# Side-chain variants of a minibinder against the Tir chaperone CesT

The target is the Tir chaperone protein (CesT) from Pandoraea: MQDLHSFHNVVGELLHHIGFFSFEPAPDQEVVSLDVEDRMSLHFGAIDQVSWFMLAEINETPTTDALAAALQANHLRADFRQPVFSLNDNGTLNCWMKMPLDGQDRTALADAFGELLDVAQALPAAN

The starting design is a 64-residue minibinder: QINKNAKKDYLAFLKYVEENWDKYSGETQKKMKKAIEKAEKNIDDPSILTYSHLLLFLLLEEAQ

Predicted complex (target, then binder):
């Protein structure tokens, strides 16, 4: 699986920096997943030879205020690798960020991950 | 998947936090205590351990 080597290295660097020291992907593993309570699931996935993604599934049904906030957040900064909200077919939201495989240092990876979490957690909760 | 080793990784990360405890502000320590208490109450639930783990990591990043 030569075309997954860069993905495994990058996601491995991020997860080890966060403290998931036991992480070792299978050679053909294209998606790495992590459950965070019953509220959120995180996914890291290979896209192609130059990019990968980080994605947060938000398991709570969004309120109308949360949907509006998600759309407003999508407009915020077009020239960053900013998180983007998307509406799943089942009516739940996800928030994801496309990442380059090359040119990433550890600090940039951690900052992008922190921003994804901050944006995903910033949505208004149901009452 | 990552959650398979959640307890092992959490406890190793917690050890680092505890060894450096005196370096953090009182406010940060208070927030970290809440995350640690949640993990202790739910030590058998990998997804809750992962939540506490990530919260501790984010608190460490802010303290730098």
């Amino acid at each position: 699986m030569q075309d997954l080597h860069s993905f495994h290295n990058v996601v491995g660097e991020l997860l080890h920096h966060i403290g998931f020291f036991s992480f070792e992907p299978a050679p053909d593993q294209e998606v790495v997943s992590l459950d965070v309570e019953d509220r959120m699931s995180l996914h890291f996935g290979a896209i192609d030879q130059v990019s990968w993604f980080m994605l947060a599934e938000i398991n709570e049904t969004p309120t109308t205020d949360a949907l509006a906030a998600a759309l407003q957040a999508n407009h915020l900064r077009a020239d960053f690798r900013q998180p983007v909200f998307s509406l799943n077919d089942n009516g739940t939201l996800n928030c994801w960020m496309k990442m380059p495989l090359d040119g990433q240092d550890r600090t940039a990876l951690a900052d992008a991950f922190g921003e994804l979490l901050d944006v995903a957690q910033a949505l208004p909760a149901a009452n | 998947q990552i959650n398979k080793n959640a307890k092992k990784d959490y406890l190793a990360f917690l050890k680092y936090v505890e060894e450096n405890w005196d370096k953090y502000s009182g406010e940060t320590q208070k927030k970290m205590k809440k995350a640690i208490e949640k993990a202790e109450k739910n030590i058998d639930d990998p997804s809750i351990l992962t939540y506490s783990h990530l919260l501790l990591f984010l608190l460490l990043e802010e303290a730098q």

The site on CesT centres on a loop running from Gly19 to Ser22. Beside it lie a strand carrying Leu34, Asp35, Val36 and Glu37, and helical segments carrying His17, Ile18, Asp111 and Phe113. The binder meets this surface mainly through its N-terminal loop and its first and third helices. All structures and outcomes below are predictions from a structural model, and none has been verified by measurement. Each variant is made from and compared with the current lead, initially the starting design.

(1) The binder is changed by Glu61→Trp in helix 3, where the glutamate lies near the like charge of target Asp111. What follows is a large predicted impairment of binding. The variant cannot be placed reliably on the target, so no contacts explain why removing an apparent repulsion fares so poorly.

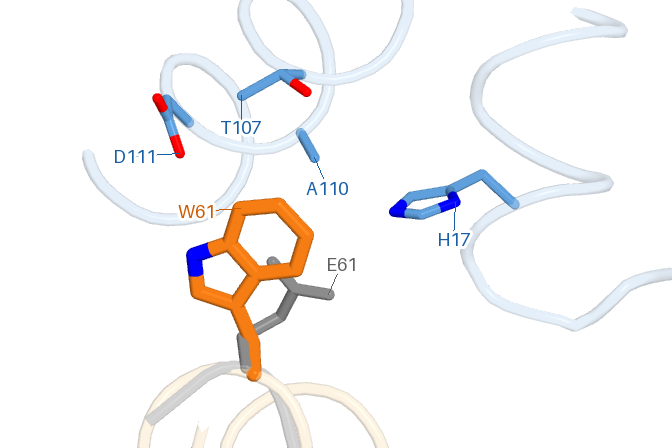
Glu61→Trp, with the variant laid onto the earlier design's pose, showing the old side chain in gray, the new one in orange and target His17, Thr107, Ala110 and Asp111 in blue. In every panel, a dashed line is a polar contact in that particular model; the text goes by what most predictions agree on, which may be fewer bonds.

(2) Here Asp9→Asn and Phe13→Leu are examined, both in helix 1. Asp9 rests against target Phe20 and hydrogen-bonds to Ser22 and the backbone of Phe21 and Ser22, while Phe13 only grazes target Ile18, Gly19 and Phe21. Predicted binding is greatly diminished. No dependable pose emerges. A carboxylate may suit the loop's hydrogen-bond donors better than an amide does, but the two edits are not separated.

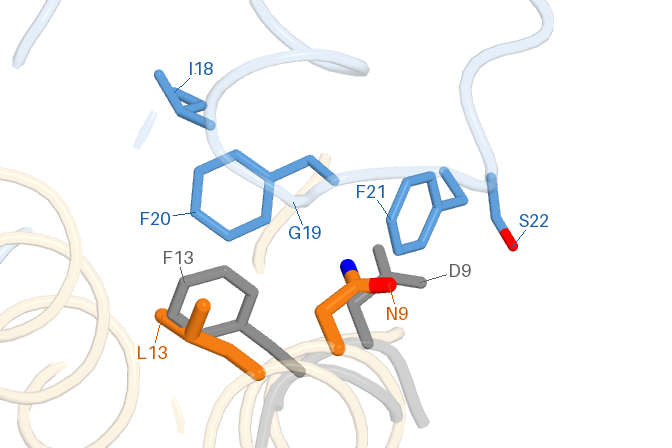
Asp9→Asn and Phe13→Leu beside target residues Ile18 to Ser22.

(3) Phe13→Ile alters the same peripheral residue, and Leu54→Tyr replaces a helix 3 leucine seated against target Phe20, Val36 and Phe113. The likely effect is that binding gets neither stronger nor weaker, and the current lead is kept. The binder, however, adopts another pose, with Tyr54 against target His43, Phe53 and Leu55 and hydrogen-bonded to target Glu57 and Asn88. The tie therefore does not show that tyrosine fits the original site.

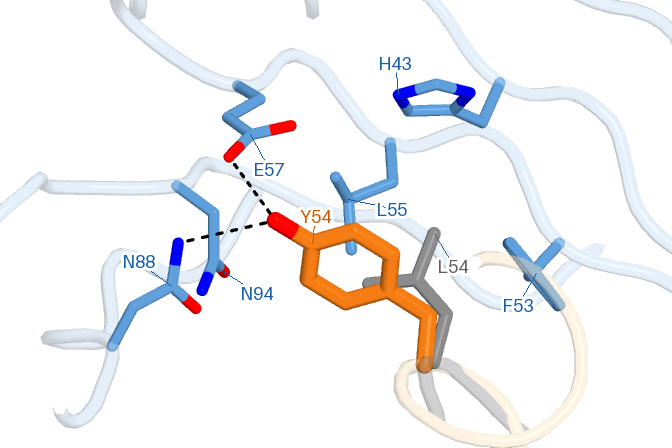
Leu54→Tyr, with the old binder laid onto the new pose, among target His43, Phe53, Leu55, Glu57 and Asn88.

(4) Leu54→Val shortens the side chain that meets target Phe20, Val36 and Phe113. Against the current lead, the computed outcome is negative for binding. The variant's placement is uncertain. Valine plausibly reaches less far into this hydrophobic patch, and its β-branching is less suited to a helix.

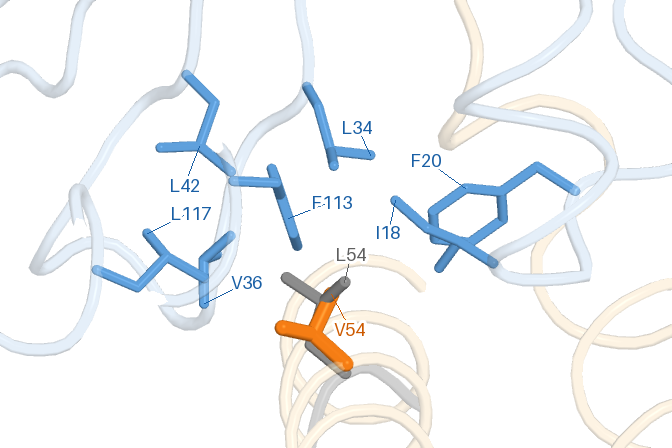
Leu54→Val among target Phe20, Leu34, Val36, Leu42 and Phe113.

(5) The binder is changed by Ile2→Tyr, Lys8→Phe and Asp9→Thr. Ile2, in the N-terminal loop, lies against target Leu15, Phe20, Val32 and Leu34; Lys8 skims target Ser22; and Asp9 hydrogen-bonds to the target loop. Severe impairment of binding is predicted. With no trustworthy pose, disturbed packing at position 2 and lost hydrogen bonds at position 9 both remain possible causes.

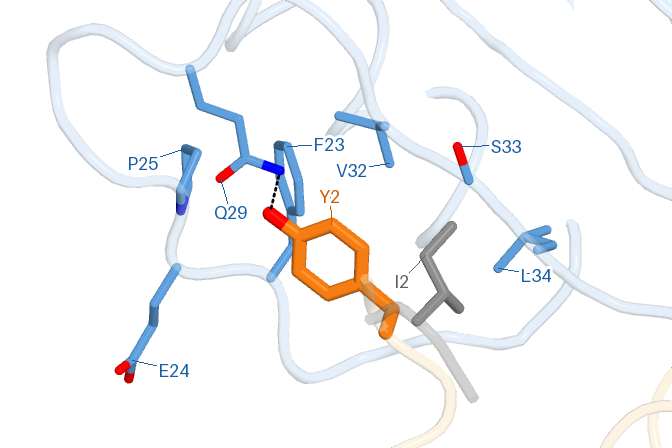
Ile2→Tyr near target Phe23, Pro25, Val32 and Leu34.

(6) Here Lys38→Arg is examined, at a helix 2 position that forms a salt bridge with target Glu37. Modelled binding is essentially unaffected, and the edit is not carried forward. Arginine makes the same bridge, suggesting that either positive side chain serves. Elsewhere, binder Asp9 loses its hydrogen bond to the backbone of target Phe21.

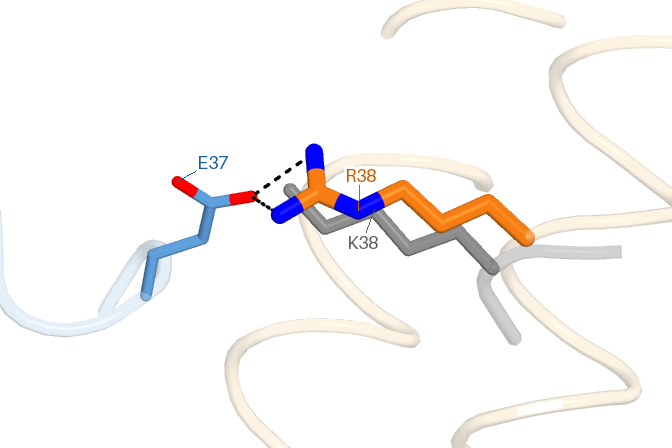
Lys38→Arg opposite target Glu37.

(7) Lys38→Ile, Phe57→Trp and Glu61→Trp are combined. Lys38 pairs with target Glu37, Phe57 in helix 3 contacts target His17 and Ile18, and Glu61 sits near target Asp111. The expected effect is that binding gets much stronger, and this variant becomes the current lead.

Trp57 spans target Ile18, Ala110, Phe113 and Gly114, while Trp61 lies over Gly114 and hydrogen-bonds to Asp111. Ile38 makes no lasting contact. Glycine leaves an open spot on a helix surface, which the broad indole rings appear to cover. Since Glu61→Trp alone is harmful in variant 1, any benefit from it seems to depend on an accompanying edit, most plausibly Trp57 one turn away.

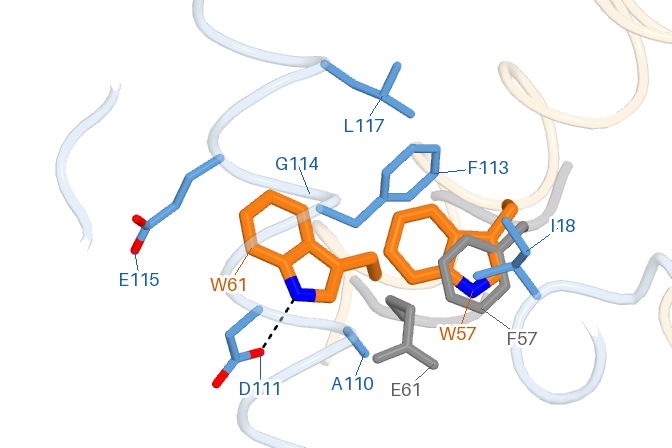
Phe57→Trp and Glu61→Trp with target Ile18, Ala110, Asp111, Phe113 and Gly114.

(8) Tyr16→Ile replaces a helix 1 residue that has no consistent contact with the target. The computed outcome is positive for binding, and the edit joins the current lead. Ile16 now rests on target Phe21, and binder Phe13 settles against target Ile18. The compact aliphatic side chain probably fits beside the Phe21 ring more easily than tyrosine, extending the hydrophobic contact along helix 1.

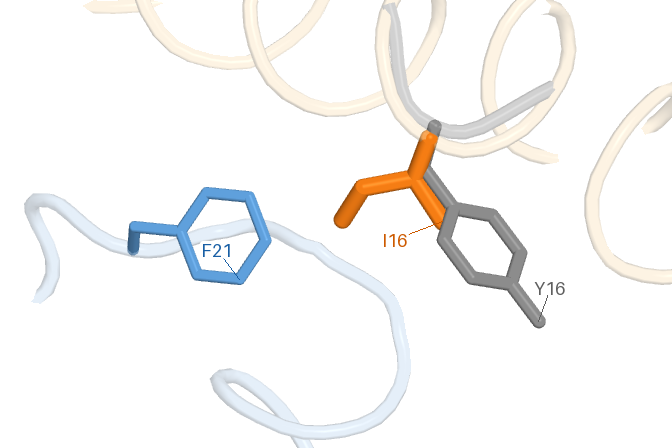
Tyr16→Ile beside target Phe21.

(9) The binder is changed by Phe13→His, at the ring that now leans on target Ile18. What follows for predicted binding is a large impairment. His13 only brushes target Ile18, Gly19 and Phe21. A smaller, more polar ring is probably a poor partner for this nonpolar surface, although the contact change is modest for so large an effect.

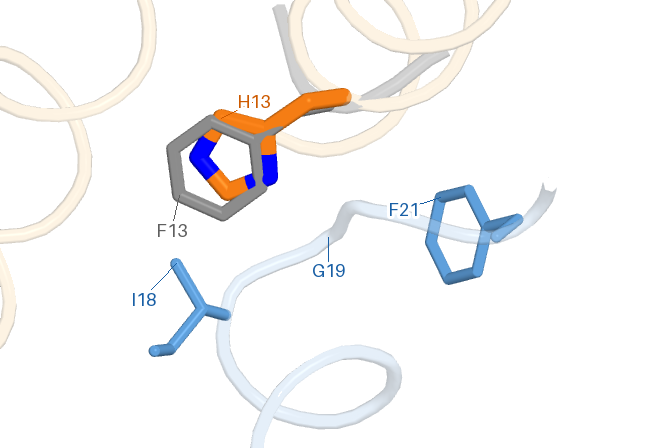
Phe13→His near target Ile18, Gly19 and Phe21.

(10) Here Asn5→Ile and Leu54→Phe are examined. Asn5, in the N-terminal loop, touches target Ser22, and Leu54 meets target Phe20, Val36 and Phe113. Computed binding is sharply diminished. Ile5 contacts target Phe20, while Phe54 leaves that residue and reaches target Leu42 and Leu117. Binder Ile2 loses target Leu15 and Phe20, and binder Asn3 loses its hydrogen bond to the Asp35 backbone. Either edit could be disturbing the packing around Phe20.

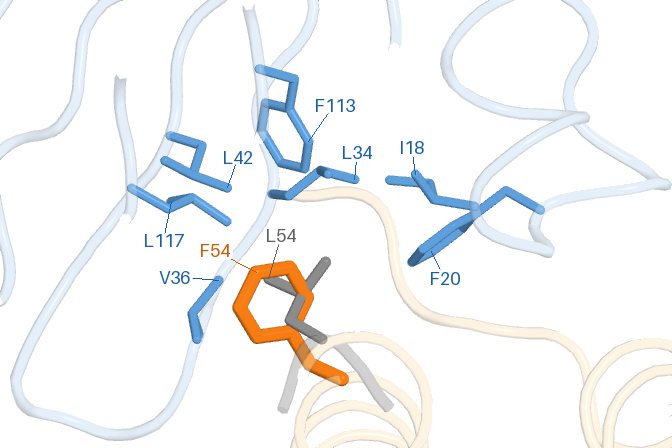
Leu54→Phe among target Phe20, Val36, Leu42, Phe113 and Leu117.

(11) Tyr51→Glu replaces a helix 3 ring that lies against target Val36. Binding is expected to get weaker. Glu51 keeps that contact and forms a salt bridge with target Arg39, but it also sits close to target Glu37. Repulsion between the acids, together with the loss of aromatic surface, may outweigh the new bridge.

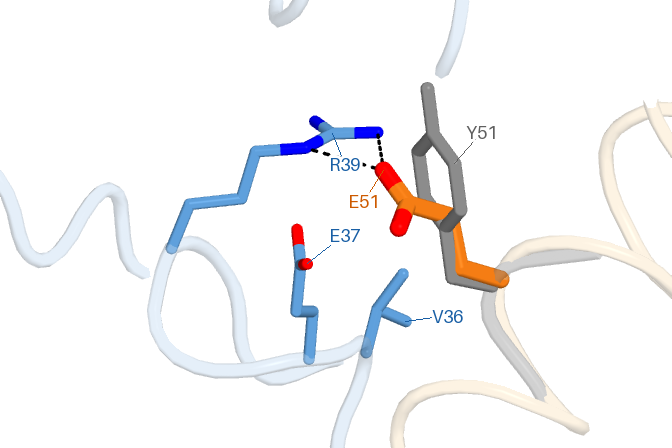
Tyr51→Glu beside target Val36, Glu37 and Arg39.

(12) Ser47→Pro and Trp57→Phe both fall in helix 3. Ser47 touches target Asp35 and shares a backbone hydrogen bond with Glu37, while Trp57 in the current lead covers target His17, Ile18, Ala110, Phe113, Gly114 and Leu117. The computed outcome is strongly negative for binding. Pro47 preserves the serine's contacts, whereas Phe57 retains only Ile18 and Phe113. The smaller ring is thus the likelier cause, though it is not tested alone.

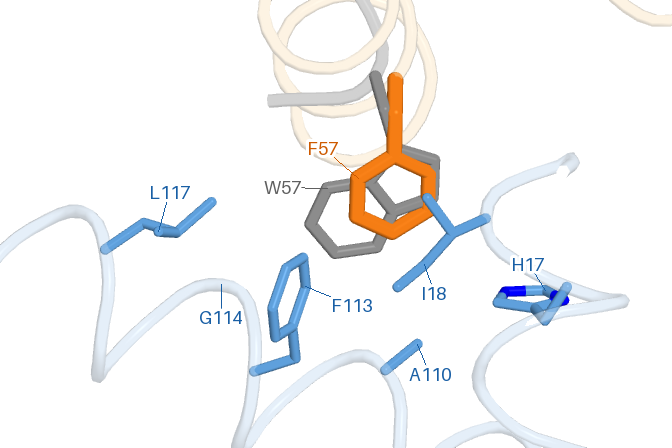
Trp57→Phe with target His17, Ile18, Ala110, Phe113, Gly114 and Leu117.

(13) The binder is changed by Trp57→Leu alone, at the indole that bridges the target helices bearing Ile18 and Phe113. A large impairment of binding is predicted to follow. The variant has no well-defined pose. This single edit shows how much the current lead depends on Trp57, presumably because leucine is too small to span both helices.

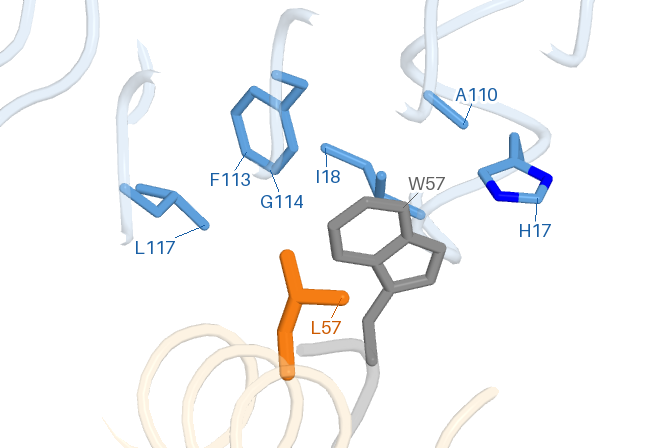
Trp57→Leu facing target His17, Ile18, Ala110, Phe113, Gly114 and Leu117.

(14) Here Gln1→Arg, Ala12→Glu and Trp57→Phe are examined. Gln1 touches target Ser33, Ala12 in helix 1 touches target Phe21, and Trp57 bridges the two target helices. Predicted binding is greatly diminished. Arg1 gains a salt bridge with target Asp35 and Glu12 stays against Phe21, but Phe57 reaches only His17 and Ile18. As in variant 12, reduced coverage at position 57 is a likely cause, although a charge beside Phe21 may also contribute.

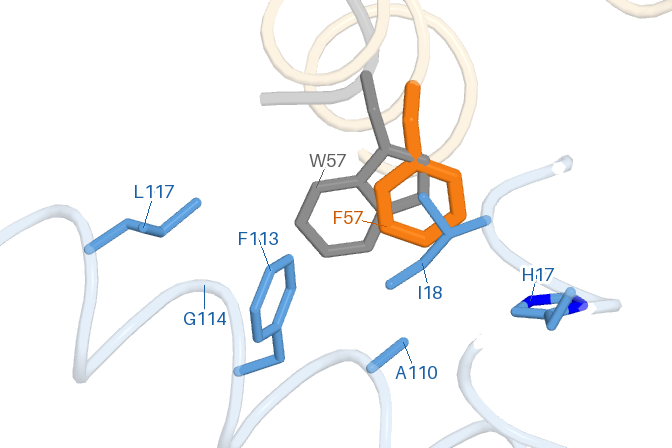
Trp57→Phe among target His17, Ile18, Ala110, Phe113, Gly114 and Leu117.

(15) Ile38→Arg is paired with Thr50→Ile. Ile38 has no stable partner on the target, and Thr50 in helix 3 lies against target Phe20 and Leu34. The predicted effect is that binding gets stronger, and both edits pass into the current lead.

Arg38 restores the salt bridge with target Glu37, and Ile50 puts a wholly nonpolar side chain against Phe20. Binder Ile48 and Tyr51 also come into contact with Glu37, while Ile2 trades target Val32 for Phe23 and Asn3 loses its hold on Asp35. Either the charge pairing or the added hydrophobicity could account for the gain.

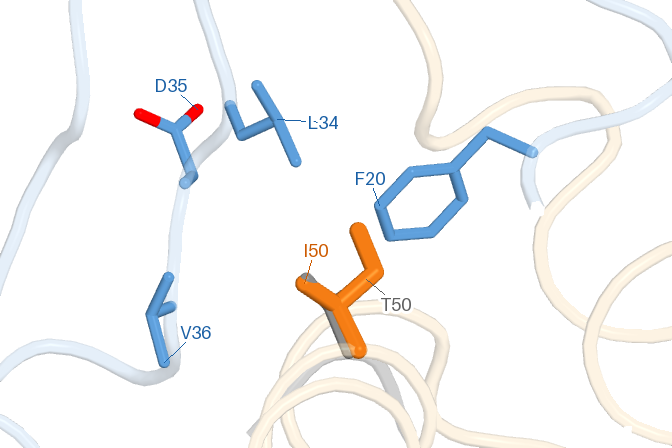
Thr50→Ile near target Phe20, Leu34, Asp35 and Val36.

(16) Asn3→Tyr and Asp9→Met are made together. Asn3 now only grazes target Asp35, whereas Asp9 lies along target Phe20, Phe21 and Ser22 and hydrogen-bonds to that loop. Against the current lead, the computed outcome is strongly negative for binding. No reliable pose is obtained. Methionine cannot reproduce the carboxylate's hydrogen bonds, which makes it the more probable cause.

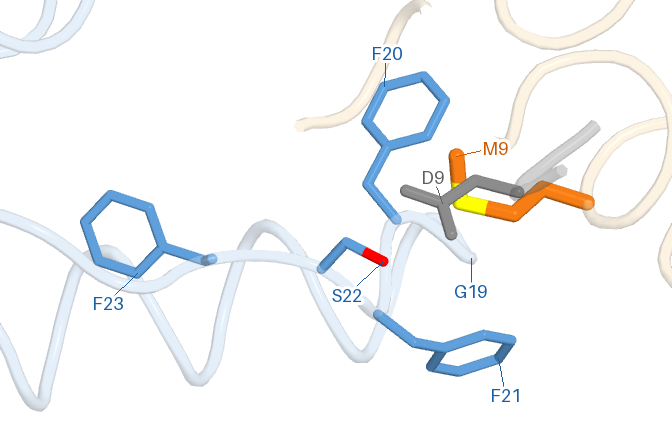
Asp9→Met beside target residues Gly19 to Phe23.

(17) The binder is changed by Asn3→Lys, Trp57→Ser and Leu58→Glu. Asn3 lies at the fringe of target Asp35, Trp57 spans the two target helices, and its neighbour Leu58 contacts target Leu117 and Leu123. What follows for modelled binding is severe impairment.

Lys3 forms a salt bridge with Asp35, but Ser57 keeps only Ile18, and binder Trp61 slips off target Gly114. Glu58 gives up the leucine's packing and approaches the like charge of target Asp118. A peripheral salt bridge apparently cannot offset these combined losses.

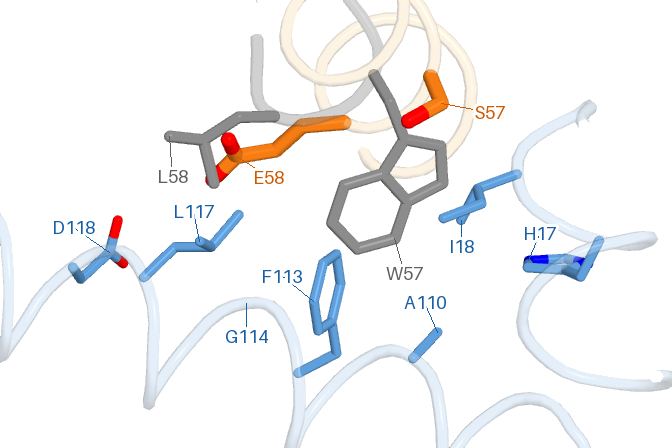
Trp57→Ser and Leu58→Glu with target Ile18, Phe113, Gly114, Leu117 and Asp118.

(18) Here Ser47→Thr and His53→Phe are examined. Ser47 pairs backbone to backbone with target Glu37. His53, also in helix 3, hydrogen-bonds to the backbone of target Ile18 and rests on Gly19 and Phe20. Binding is predicted to be much diminished. The binder's position is left unresolved. Phenylalanine cannot make the histidine's hydrogen bond, and threonine's extra methyl may crowd the target strand, but the effects cannot be told apart.

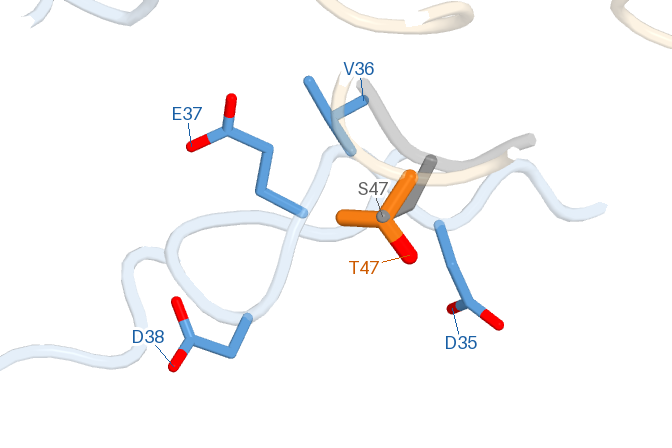
Ser47→Thr, with the variant laid onto the earlier design's pose, beside target residues Asp35 to Asp38.

(19) Asp9→Leu is the sole edit, replacing the carboxylate that hydrogen-bonds to target Ser22 and the backbone of Phe21 and Ser22. The expected effect is that binding gets much weaker. The variant cannot be placed with any certainty. Leucine resembles aspartate in shape but has no side-chain acceptor, which points to the hydrogen bonds as the important feature, consistent with variants 2, 5 and 16.

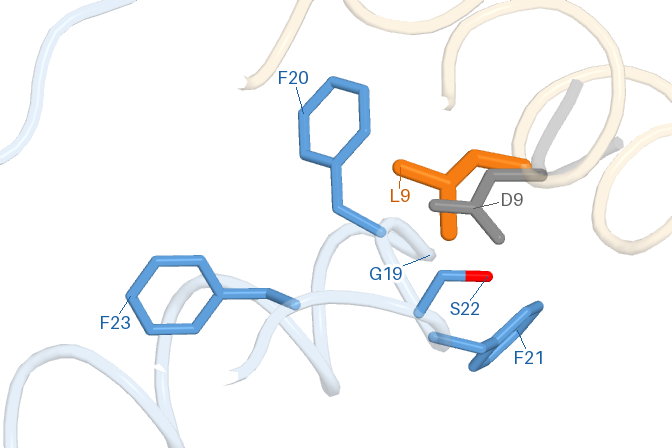
Asp9→Leu, with the variant laid onto the earlier design's pose, beside target residues Gly19 to Phe23.

The best design overall is variant 15: QINKNAKKDYLAFLKIVEENWDKYSGETQKKMKKAIERAEKNIDDPSILIYSHLLLWLLLWEAQ

It differs from the start by Tyr16→Ile, Lys38→Arg, Thr50→Ile, Phe57→Trp and Glu61→Trp. Its predicted binding is far better than that of the starting design, and its interface is modelled with confidence.

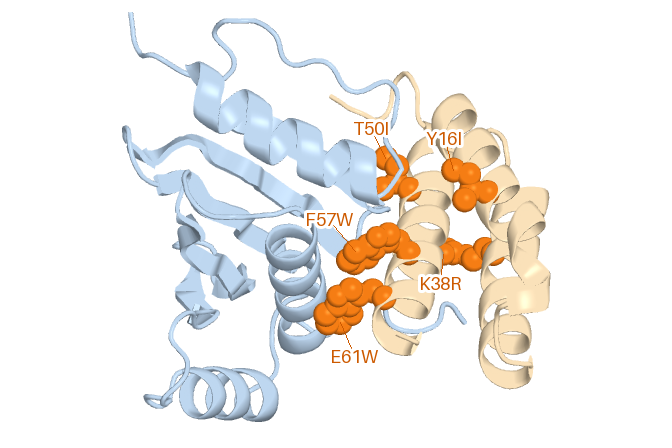
The whole final complex, with the target in pale blue, the binder in pale orange and the side chains that differ from the start as orange spheres.

The predictions favor a binder that combines a polar anchor on the target loop with broad hydrophobic coverage of the adjoining helices. Binder Asp9 supplies the anchor, and every variant that replaces it fares much worse. Binder Trp57 supplies the coverage, reaching from target Ile18 to Phe113 and Gly114, and Trp61 appears in a favored design only alongside it. Single edits also support phenylalanine at binder position 13, isoleucine at 16, tyrosine at 51 and leucine at 54. Support for Ile2, Ile50, His53, Leu58 and a positive charge at position 38 is less direct, because it comes from combined edits.

The predictions disfavor smaller side chains at binder positions 54 and 57 and a polar ring at 13. Aromatic rings at 54 bring no gain in the combinations tried. Acidic side chains next to target Glu37 or Asp118 call for caution, although the best design tolerates its own Glu62 near the latter. New salt bridges at the rim do not rescue variants that give up central hydrophobic contacts.